# Supplementary Note: Sequence Changes in a Minibinder Against a Nucleoside 2-Deoxyribosyltransferase Domain-Containing Protein

The target is a nucleoside 2-deoxyribosyltransferase domain-containing protein from unclassified *Crossiella*.

Target sequence: MRVLHCPDPVESVTSGPRLFLAGPSPRNSTASWRDEACAHLRKVQFAGVVLHPQSRPGEPAVPVEVQLRWDWQAGAHADAIVFWIPRVLPELPGLTSNFEFGLWARSGKAVLGAPPEAAEMAYLRGTAELFGVPQAETLPDALDQALLVLAA

Starting binder sequence: MKVGKVKLSEKDKQKLIDMAKKHNKKILYAIIVDKETGEEYYALTQFEFDKKGNGLKMTIASFAPENVKIKSIKVE

Here is the predicted structure of the unmutated complex.
């Protein structure tokens, strides 16, 4: 398994499978649900590339414009996209993730994950229902759904 | 390595379907074995059933080679 971090160029990855871990990031990036996600992917022997939107540990967060362009490239080049949205207001609002989910909901490669207690999920879950986006209530289950998307 | 290239025998497919029905699950994990090397892999299986409960479609996600057999089926 390889992990490609923002801002490393997404187009440099020419072979798959490519899995984009979308969703809100903690402000400090010192603890991330994406660490748990990578551990699960290693456990199930994912042999592809994780497109990781957070900077490497010890590297600063990139400017918003750089993050935006990178996220767009990651979504476009990914073979599957996991949206993990453990929204907690006001600390983890995930507004950008709402927008990105709207962009990719009809792509056939998105998965919507959120714990049952996540705040303000009704429109995203309803959108997922309308467009047949797989849904999951735990991060491992969301990742498993994405692996099934890659296999389809 | 490519996902979803695994070839199971019809007998092994039926084992997975039967286990999914027995435990009322749409998703199961299995340990599968490369017939050539004996190397073990995780396989994630998803099932779609018709209105009568017959298996219509099975999707297998694994990074194993194509030529495999089931070693065990994990029930949680």
């Amino acid at each position: 398994m390889r992990v490609l971090h923002c801002p490393d160029p997404v187009e440099s990855v020419t072979s798959g499978p490519r899995l984009f871990l979308a969703g809100p990031s903690p402000r400090n990036s010192t603890a991330s649900w994406r660490d748990e996600a990578c551990a699960h992917l290693r456990k199930v022997q994912f042999a592809g590339v994780v497109l990781h939107p957070q900077s490497r540990p010890g590297e600063p967060a990139v400017p918003v414009e750089v993050q935006l362009r990178w996220d767009w490239q990651a979504g476009a080049h990914a073979d599957a996209i996991v949206f993990w949205i453990p929204r907690v207001l006001p600390e983890l609002p995930g507004l950008t993730s709402n927008f990105e989910f709207g962009l990719w909901a009809r792509s056939g490669k998105a998965v919507l994950g959120a714990p049952p207690e996540a705040a303000e999920m009704a429109y995203l879950r309803g959108t997922a229902e309308l467009f047949g986006v797989p849904q999951a209530e735990t991060l491992p289950d969301a990742l498993d759904q994405a692996l099934l998307v890659l296999a389809a | 390595m490519k996902v979803g290239k695994v070839k199971l025998s019809e007998k092994d497919k039926q084992k997975l379907i039967d286990m999914a029905k027995k435990h009322n699950k749409k998703i199961l994990y299995a340990i599968i074995v490369d017939k050539e090397t004996g190397e073990e892999y995780y396989a994630l299986t998803q099932f779609e059933f018709d209105k009568k409960g017959n298996g219509l479609k099975m999707t297998i996600a694994s990074f194993a080679p194509e030529n495999v057999k089931i070693k065990s089926i994990k029930v949680e």

Structures and outcomes alike were computed, not measured: each effect was inferred by comparing how a structure prediction model rated the interfaces.

## The amino-terminal loop and strand 3

The first variant combined two replacements in the binder, G to I at position 4 and T to V at position 59. G4, in the loop near the start of the chain, only grazed the target's A151, while T59, on strand 3, packed against that same alanine. Predicted affinity was far lower, and the starting design remained the running best. The variant could not be placed reliably on the target, so its new contacts are unknown. Isoleucine is much larger than glycine, and crowding near A151 is one possible cause, though the T59 replacement may also have contributed.

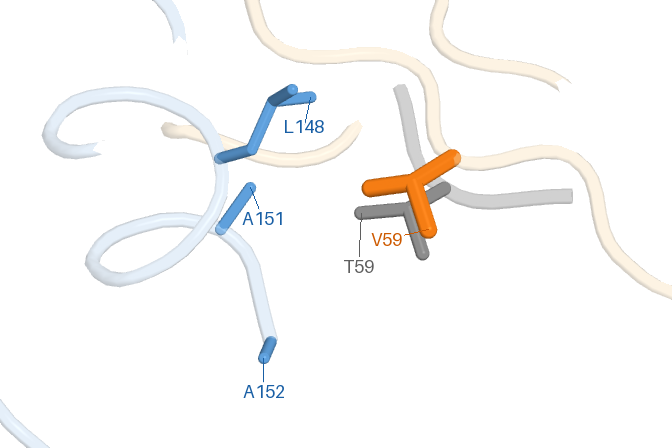
Close-up of T to V at position 59, with the old side chain in gray, the new one in orange and target residues L148, A151 and A152 in blue. The close-ups each come from a single predicted structure, whose polar contacts are dashed; the description keeps to bonds found in a majority of the models.

The next variant stayed in the loop, with V to A at position 3 and G to N at position 4. V3 packed against the target's A151, and G4 lay at the edge of the same residue. This pair also gave a far lower predicted affinity and was set aside. Again there was no dependable placement from which to read contacts. Alanine offers less hydrophobic surface than valine, which may have weakened the hold on A151, but the bulkier, polar asparagine next door could equally be responsible.

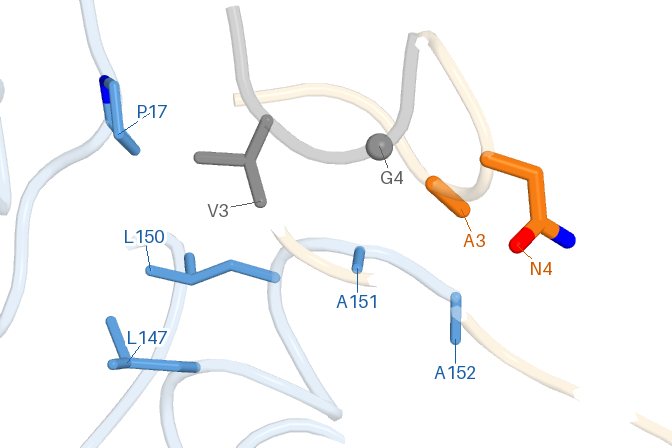
Close-up of V to A at position 3 and G to N at position 4, laid onto the earlier design's pose, with target residues P17, L147, L150, A151 and A152.

## Strands 1 and 2 around D144 and Q45

Here the replacements were Y to L at position 29 and E to S at position 40. Y29, on strand 1 of the binder, hydrogen-bonded to the target's D144 and packed against it; E40, on strand 2, made slight contact with the target's Q45. The predicted affinity dropped steeply, so neither replacement was kept. The new interface was not modelled with confidence. A leucine side chain cannot form a hydrogen bond, so an unsatisfied D144 is a plausible reason, with the change at E40 as a second candidate.

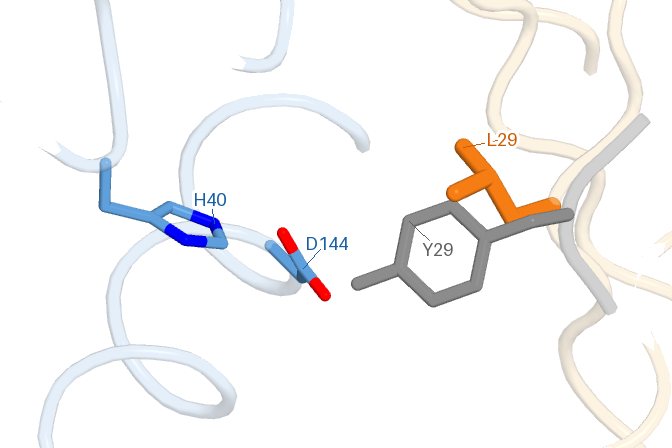
Close-up of Y to L at position 29, with target residues H40 and D144.

Two strand 2 positions changed in the following variant: Y to P at position 41 and L to M at position 44. Y41 packed on the target's Q45, and L44 lay against D144 and L148. Predicted affinity was again far lower, leaving the starting design as the running best. No trustworthy set of new contacts emerged. Proline lacks the backbone N–H that strands use for pairing, so it may have disturbed the strand; methionine, still hydrophobic, seems the less likely culprit, although the two were not separated.

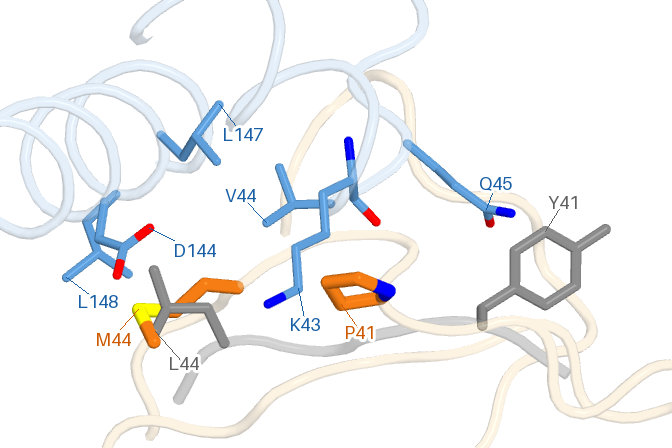
Close-up of L to M at position 44 and Y to P at position 41, with target residues K43, V44, Q45, D144, L147 and L148.

The same two positions then received Y to F at position 41 and L to D at position 44. The original side chains were those just described, Y41 on Q45 and L44 on D144 and L148. The result was another large fall in predicted affinity, and the pair was discarded. The binder's position on the target was left uncertain. Aspartate would bring a negative charge towards the acidic D144 and a polar group towards L148, a likely mismatch, whereas phenylalanine removes only tyrosine's hydroxyl.

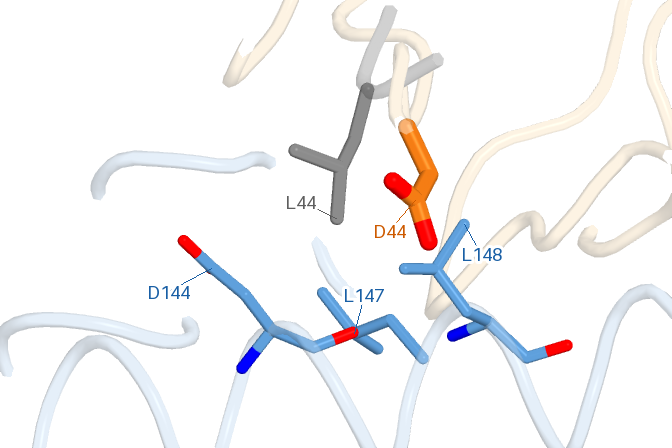
Close-up of L to D at position 44, laid onto the earlier design's pose, with target residues D144, L147 and L148.

## Residue 3, the end of strand 2 and F63

This variant joined V to W at position 3 with Q to F at position 46. In the running best, V3 packed on the target's A151, and Q46, on strand 2, packed on L148. Predicted affinity was much lower, and both original residues were retained. The variant had no well-defined pose. Tryptophan is far larger than valine and may have been too big for the space beside A151. The effect of phenylalanine at position 46 cannot be judged separately.

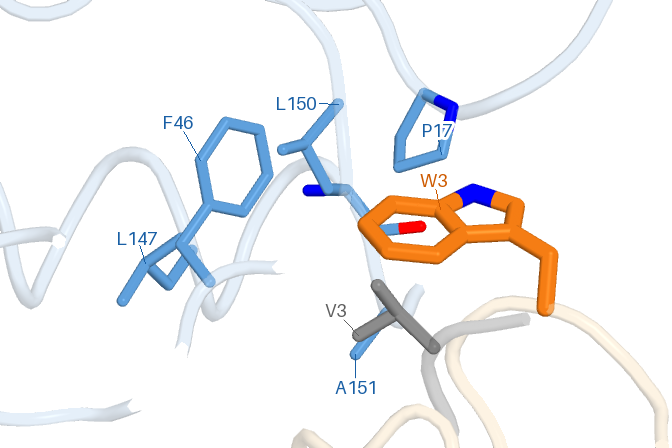
Close-up of V to W at position 3, with target residues P17, F46, L147, L150 and A151.

Next came I to V at position 60 and F to R at position 63. I60, on strand 3, was only in marginal contact with the target's A151. F63, in the loop that follows, packed against P17, Q45, F46 and A47. The pair produced a far lower predicted affinity and went no further. Its contacts could not be resolved. Arginine exchanges an aromatic ring for a charged chain in a largely hydrophobic setting, which probably mattered more than the mild change at position 60, though this remains an inference.

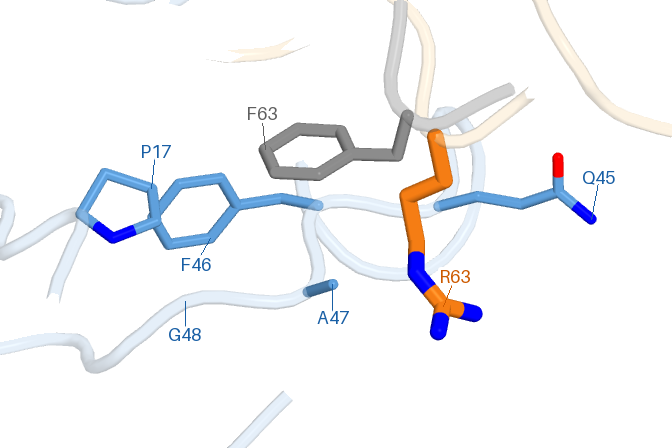
Close-up of F to R at position 63, with target residues P17, Q45, F46, A47 and G48.

## The middle of strand 2, with residues 3 and 61

In this variant E became A at position 40 and Y became F at position 42. E40 lightly touched the target's Q45; Y42 packed on K43 and V44, while its backbone hydrogen-bonded to Q45. Predicted affinity fell sharply, and the starting design was still the running best. Without a reliable pose, the contacts do not explain the loss. Phenylalanine keeps the aromatic ring, so the removal of glutamate's charge and length at position 40 deserves at least equal suspicion.

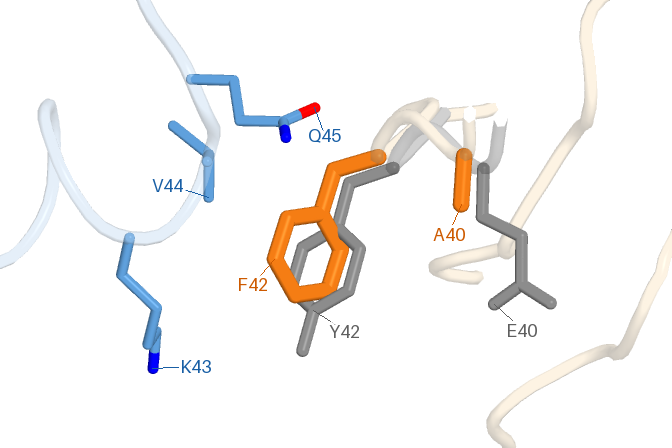
Close-up of Y to F at position 42 and E to A at position 40, with target residues K43, V44 and Q45.

Y to F at position 42 appeared again, now with V to I at position 3. The residues replaced were V3, packed on the target's A151, and Y42, packed on K43 and V44 with its backbone bonded to Q45. Predicted affinity was higher, and both replacements were carried forward in a new running best. I3 packed on L150 as well as A151. F42 packed on V44 and Q45 and kept the backbone hydrogen bond, although F63 lost its packing on Q45. The larger hydrophobic side chain at position 3 may have helped, but the gain belongs to the pair. It also shows that F42 could be accommodated, at least alongside I3.

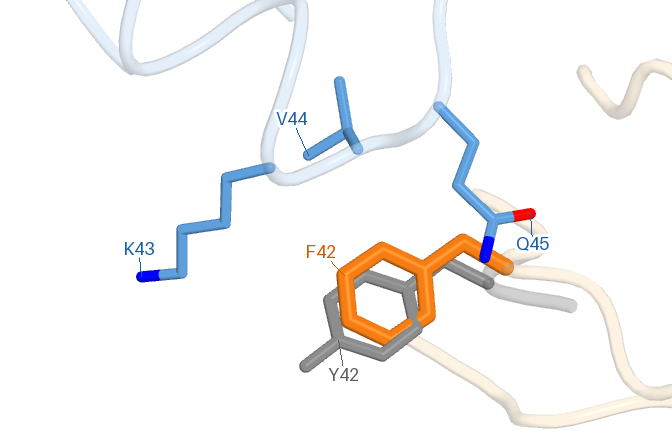
Close-up of Y to F at position 42, with target residues K43, V44 and Q45.

From this new running best, F returned to Y at position 42 and A changed to I at position 61. F42 packed on the target's V44 and Q45 and made its backbone bond to Q45; A61, on strand 3, packed against L147 and L148. Predicted affinity was far lower, so F42 and A61 stayed. The variant could not be docked convincingly. Tyrosine had already been present at position 42 in the starting design, which makes the bulkier isoleucine beside the two leucines the stronger suspect, without proving it.

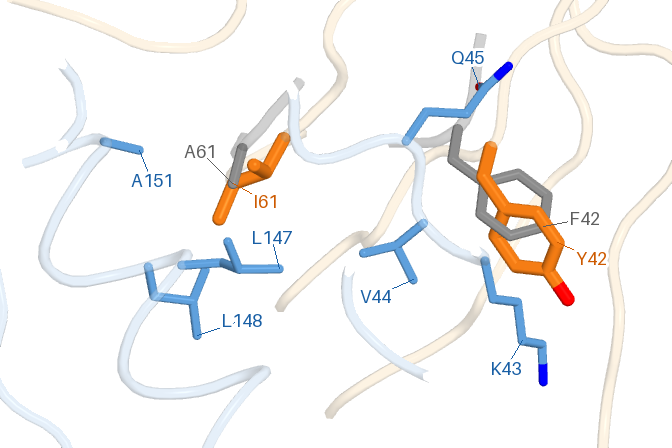
Close-up of F to Y at position 42 and A to I at position 61, with target residues K43, V44, Q45, L147, L148 and A151.

## Strand 1 facing D144, and the strand 2 and loop aromatics

Two lysines entered strand 1 together: I to K at position 27 and Y to K at position 29. I27 packed on the target's L148, and Y29 hydrogen-bonded to D144 and packed on it. The predicted affinity rose, and both lysines joined the running best. K27 hydrogen-bonded to Q145 while still packing on L148, and K29 formed a salt bridge with D144. Elsewhere, I3 reached L147, Y41 packed on Q45, and the backbone of E40 hydrogen-bonded to Q45. Positive charge opposite an acidic residue is a sensible explanation, but the two lysines were not tested apart.

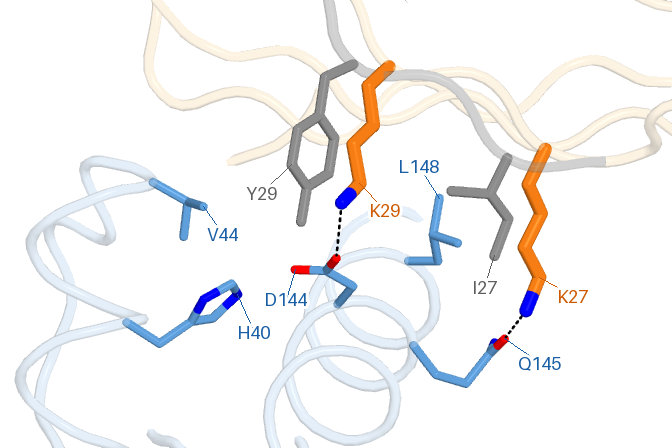
Close-up of I to K at position 27 and Y to K at position 29, with target residues H40, V44, D144, Q145 and L148.

Both aromatic positions changed next, with F to V at position 42 and F to Y at position 63. F42 packed on the target's K43 and V44, with its backbone bonded to Q45; F63 packed on P17, F46 and A47. Predicted affinity was much lower, and both phenylalanines were kept. V42 held V44 and the backbone bond but lost K43. Y63 preserved its packing, and its side chain gained a hydrogen bond to the backbone of G48. Even so, M1 lost A47, I3 lost A151 and Y41 lost Q45. The smaller, non-aromatic valine may have supported the interface less well; an effect of the tyrosine cannot be excluded.

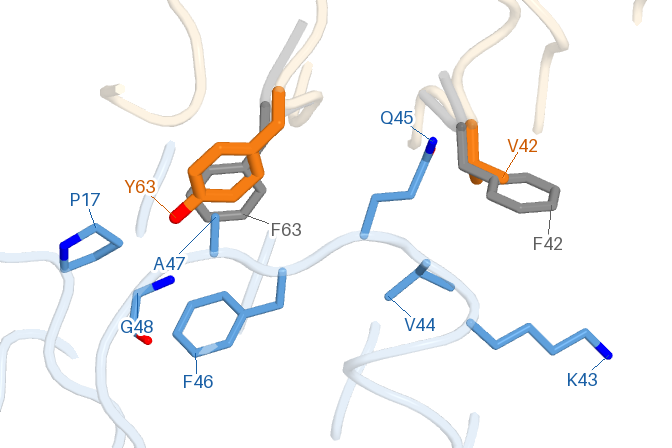
Close-up of F to Y at position 63 and F to V at position 42, with target residues P17, K43, V44, Q45, F46, A47 and G48.

The following variant put V to I at position 6 and K back to Y at position 29. V6, in the amino-terminal loop, had no lasting contact with the target, whereas K29 held its salt bridge with D144. Predicted affinity was lower, though not drastically, and K29 remained. Y29 hydrogen-bonded to D144 and packed on it, as in the starting design. K27 shifted to salt bridges with D141 and D144 and packed on D144, giving up Q145 and L148, while E40 lost its backbone bond to Q45. With charge pairing still present through K27, the contacts do not settle the cause.

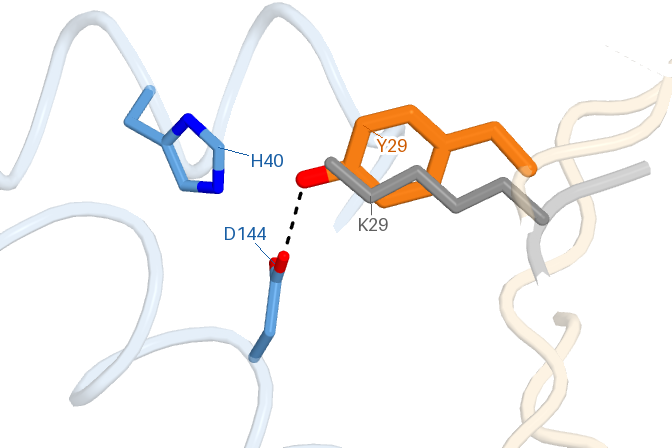
Close-up of K to Y at position 29, with target residues H40 and D144.

## The end of strand 2, and residues away from the target

At the end of strand 2, T was replaced by S at position 45 and Q by R at position 46. T45 brushed the target's L148, and Q46 packed against it. The variant's predicted affinity was lower, and the running best was unchanged. S45 still brushed L148 and R46 still packed on it, but K27 lost its hydrogen bond to Q145 and its packing on L148. Nothing at the two replaced positions clearly accounts for the decline.

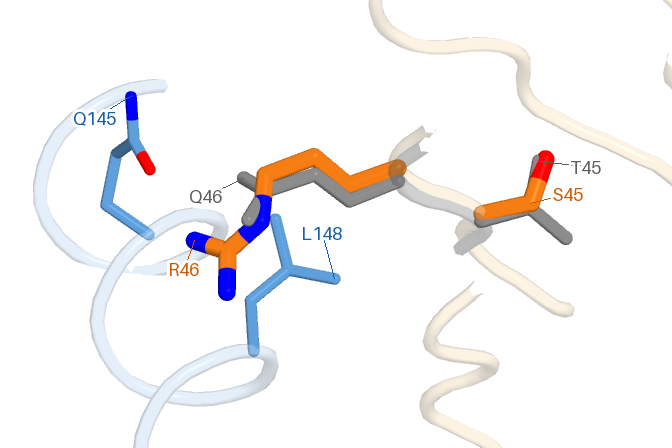
Close-up of Q to R at position 46 and T to S at position 45, with target residues Q145 and L148.

Two residues without steady target contacts were then replaced, N to G at position 24 in a loop and V to T at position 33 on strand 1. Predicted affinity was essentially unchanged, and the original residues were retained. Neither G24 nor T33 acquired a steady contact. The flat result is consistent with both positions lying away from the interface.

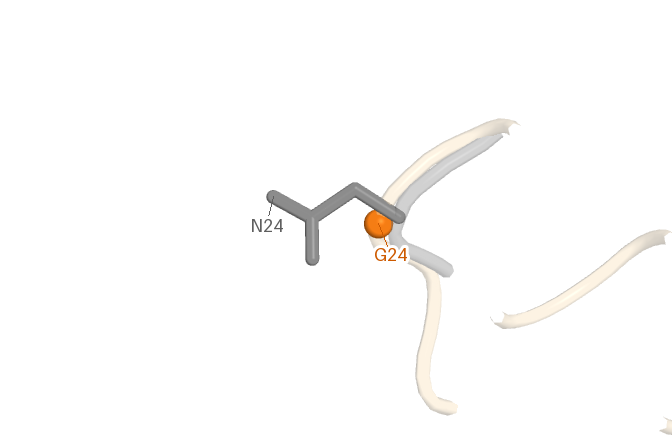
Close-up of N to G at position 24, where no target residue is close enough to be drawn.

## F63 with the amino-terminal loop, and strands 2 and 3

This variant brought together G to Q at position 4 and F to V at position 63. G4 skimmed the target's A151, and F63 packed on P17, F46 and A47. Predicted affinity was far lower, and neither replacement was adopted. The model gave no firm placement. Valine is smaller than phenylalanine and has no ring, so it probably covered that patch less well, while glutamine's added bulk near A151 was a second possible burden.

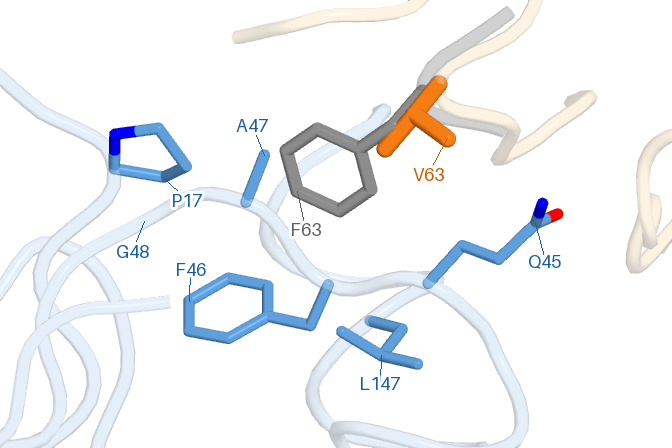
Close-up of F to V at position 63, with target residues P17, Q45, F46, A47, G48 and L147.

R returned at position 46 in place of Q, this time with A to M at position 43. A43, on strand 2, had no steady contact with the target; Q46 packed on L148. Predicted affinity was higher, and M43 and R46 both entered the running best. M43 still made no steady contact, and R46 packed on L148. F63 regained Q45, while K27 lost Q145 and L148. The same arginine and the same K27 losses had accompanied a decline when paired with S45, so neither explains the gain alone. Better packing by F63 may be part of it.

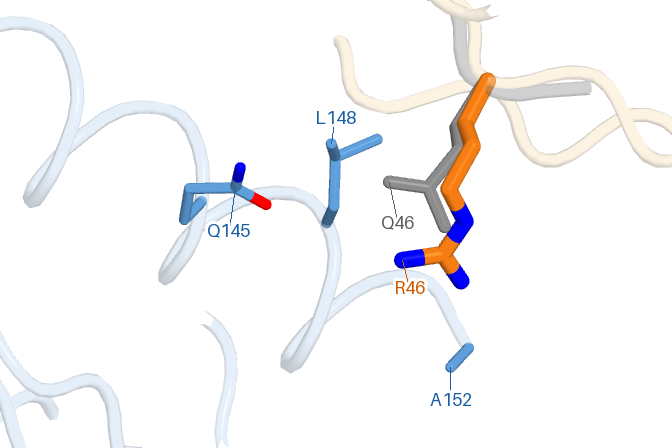
Close-up of Q to R at position 46, with target residues Q145, L148 and A152.

The next pair was I to K at position 3 and T to I at position 59. I3 packed on the target's L150 and A151, and T59 packed on A151. Predicted affinity was much lower, so I3 and T59 were kept. K3 packed on A152 instead of its former partners; I59 packed on both A151 and A152, and L44 gained L147. A charged lysine is a poor substitute for isoleucine beside L150 and A151, which may explain the loss, although I59 could have contributed.

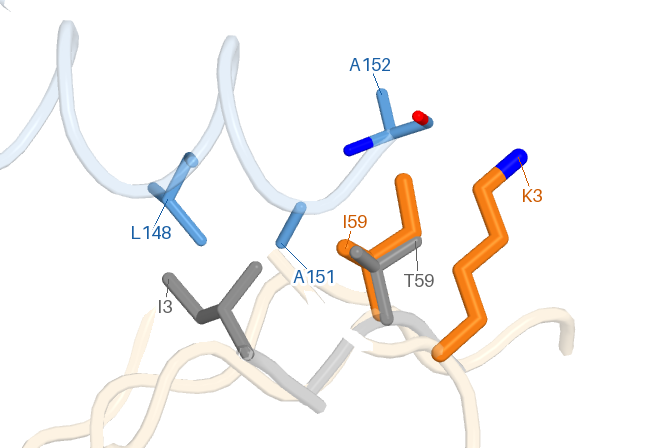
Close-up of I to K at position 3 and T to I at position 59, with the old binder laid onto the new pose and target residues L148, A151 and A152.

Another variant paired M to F at position 1 with F to I at position 63. M1 had no steady target contact, while F63 packed on P17, Q45, F46 and A47. Predicted affinity was far lower, and the running best stood. The variant's pose was too uncertain to interpret. Isoleucine is hydrophobic but not aromatic, so loss of the ring is a reasonable suspicion; the new phenylalanine at position 1 remains a possible contributor.

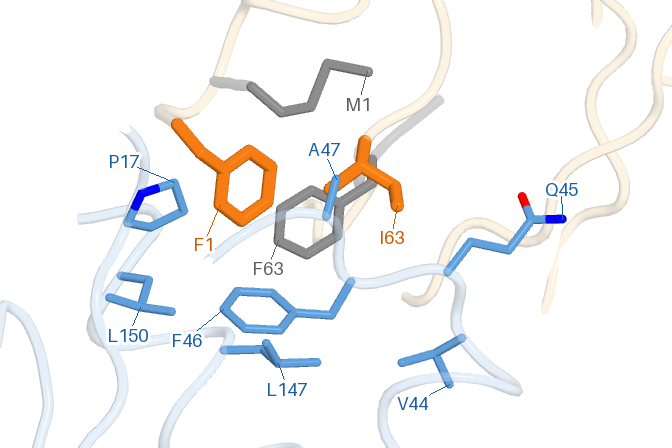
Close-up of F to I at position 63 and M to F at position 1, with target residues P17, V44, Q45, F46, A47, L147 and L150.

The overall best was therefore the variant that added M43 and R46 to I3, K27, K29 and F42. Its predicted affinity was far higher than that of the starting design.

Final binder sequence: MKIGKVKLSEKDKQKLIDMAKKHNKKKLKAIIVDKETGEEYFMLTRFEFDKKGNGLKMTIASFAPENVKIKSIKVE

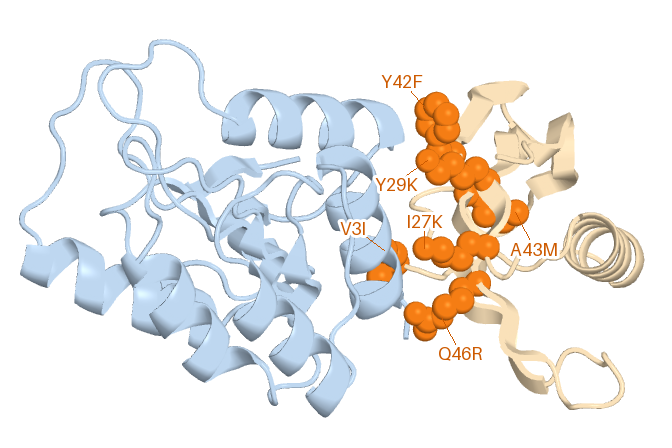
The whole final complex, with the target in pale blue, the binder in pale orange and the side chains that differ from the start as orange spheres.

## What this target wants from a binder

The predictions favor an aromatic anchor at position 63, where phenylalanine packs on P17, Q45, F46 and A47. Arginine, tyrosine, valine and isoleucine all accompanied large predicted losses there, though always with a second replacement. Position 42 accepted tyrosine or phenylalanine, whose backbone bonds to Q45; valine came with a loss, again in a pair.

At position 3, a mid-sized hydrophobic residue is favored against L150 and A151. Isoleucine was part of an improvement, while alanine, tryptophan and lysine each appeared in much weaker variants. Nearby, the safest predicted choices are to keep G4, T59 and A61, since every larger residue tried at G4 or A61, and both hydrophobic substitutes for T59, coincided with steep losses.

Towards D144, lysine at position 29 is favored for its salt bridge, with tyrosine a workable but apparently weaker choice and leucine a poor one. K27 arrived in the same improvement, so its own share is unknown. L44 is best left hydrophobic and Y41 left unchanged, although these two were only ever altered together. E40 is also best retained, as its replacements came only in weakened pairs.

At position 46, arginine can pack on L148, but its benefit appeared only with M43. Overall, the predictions advise against negative charge near D144, charged side chains in the hydrophobic patches around F63 and residue 3, and added bulk beside A151.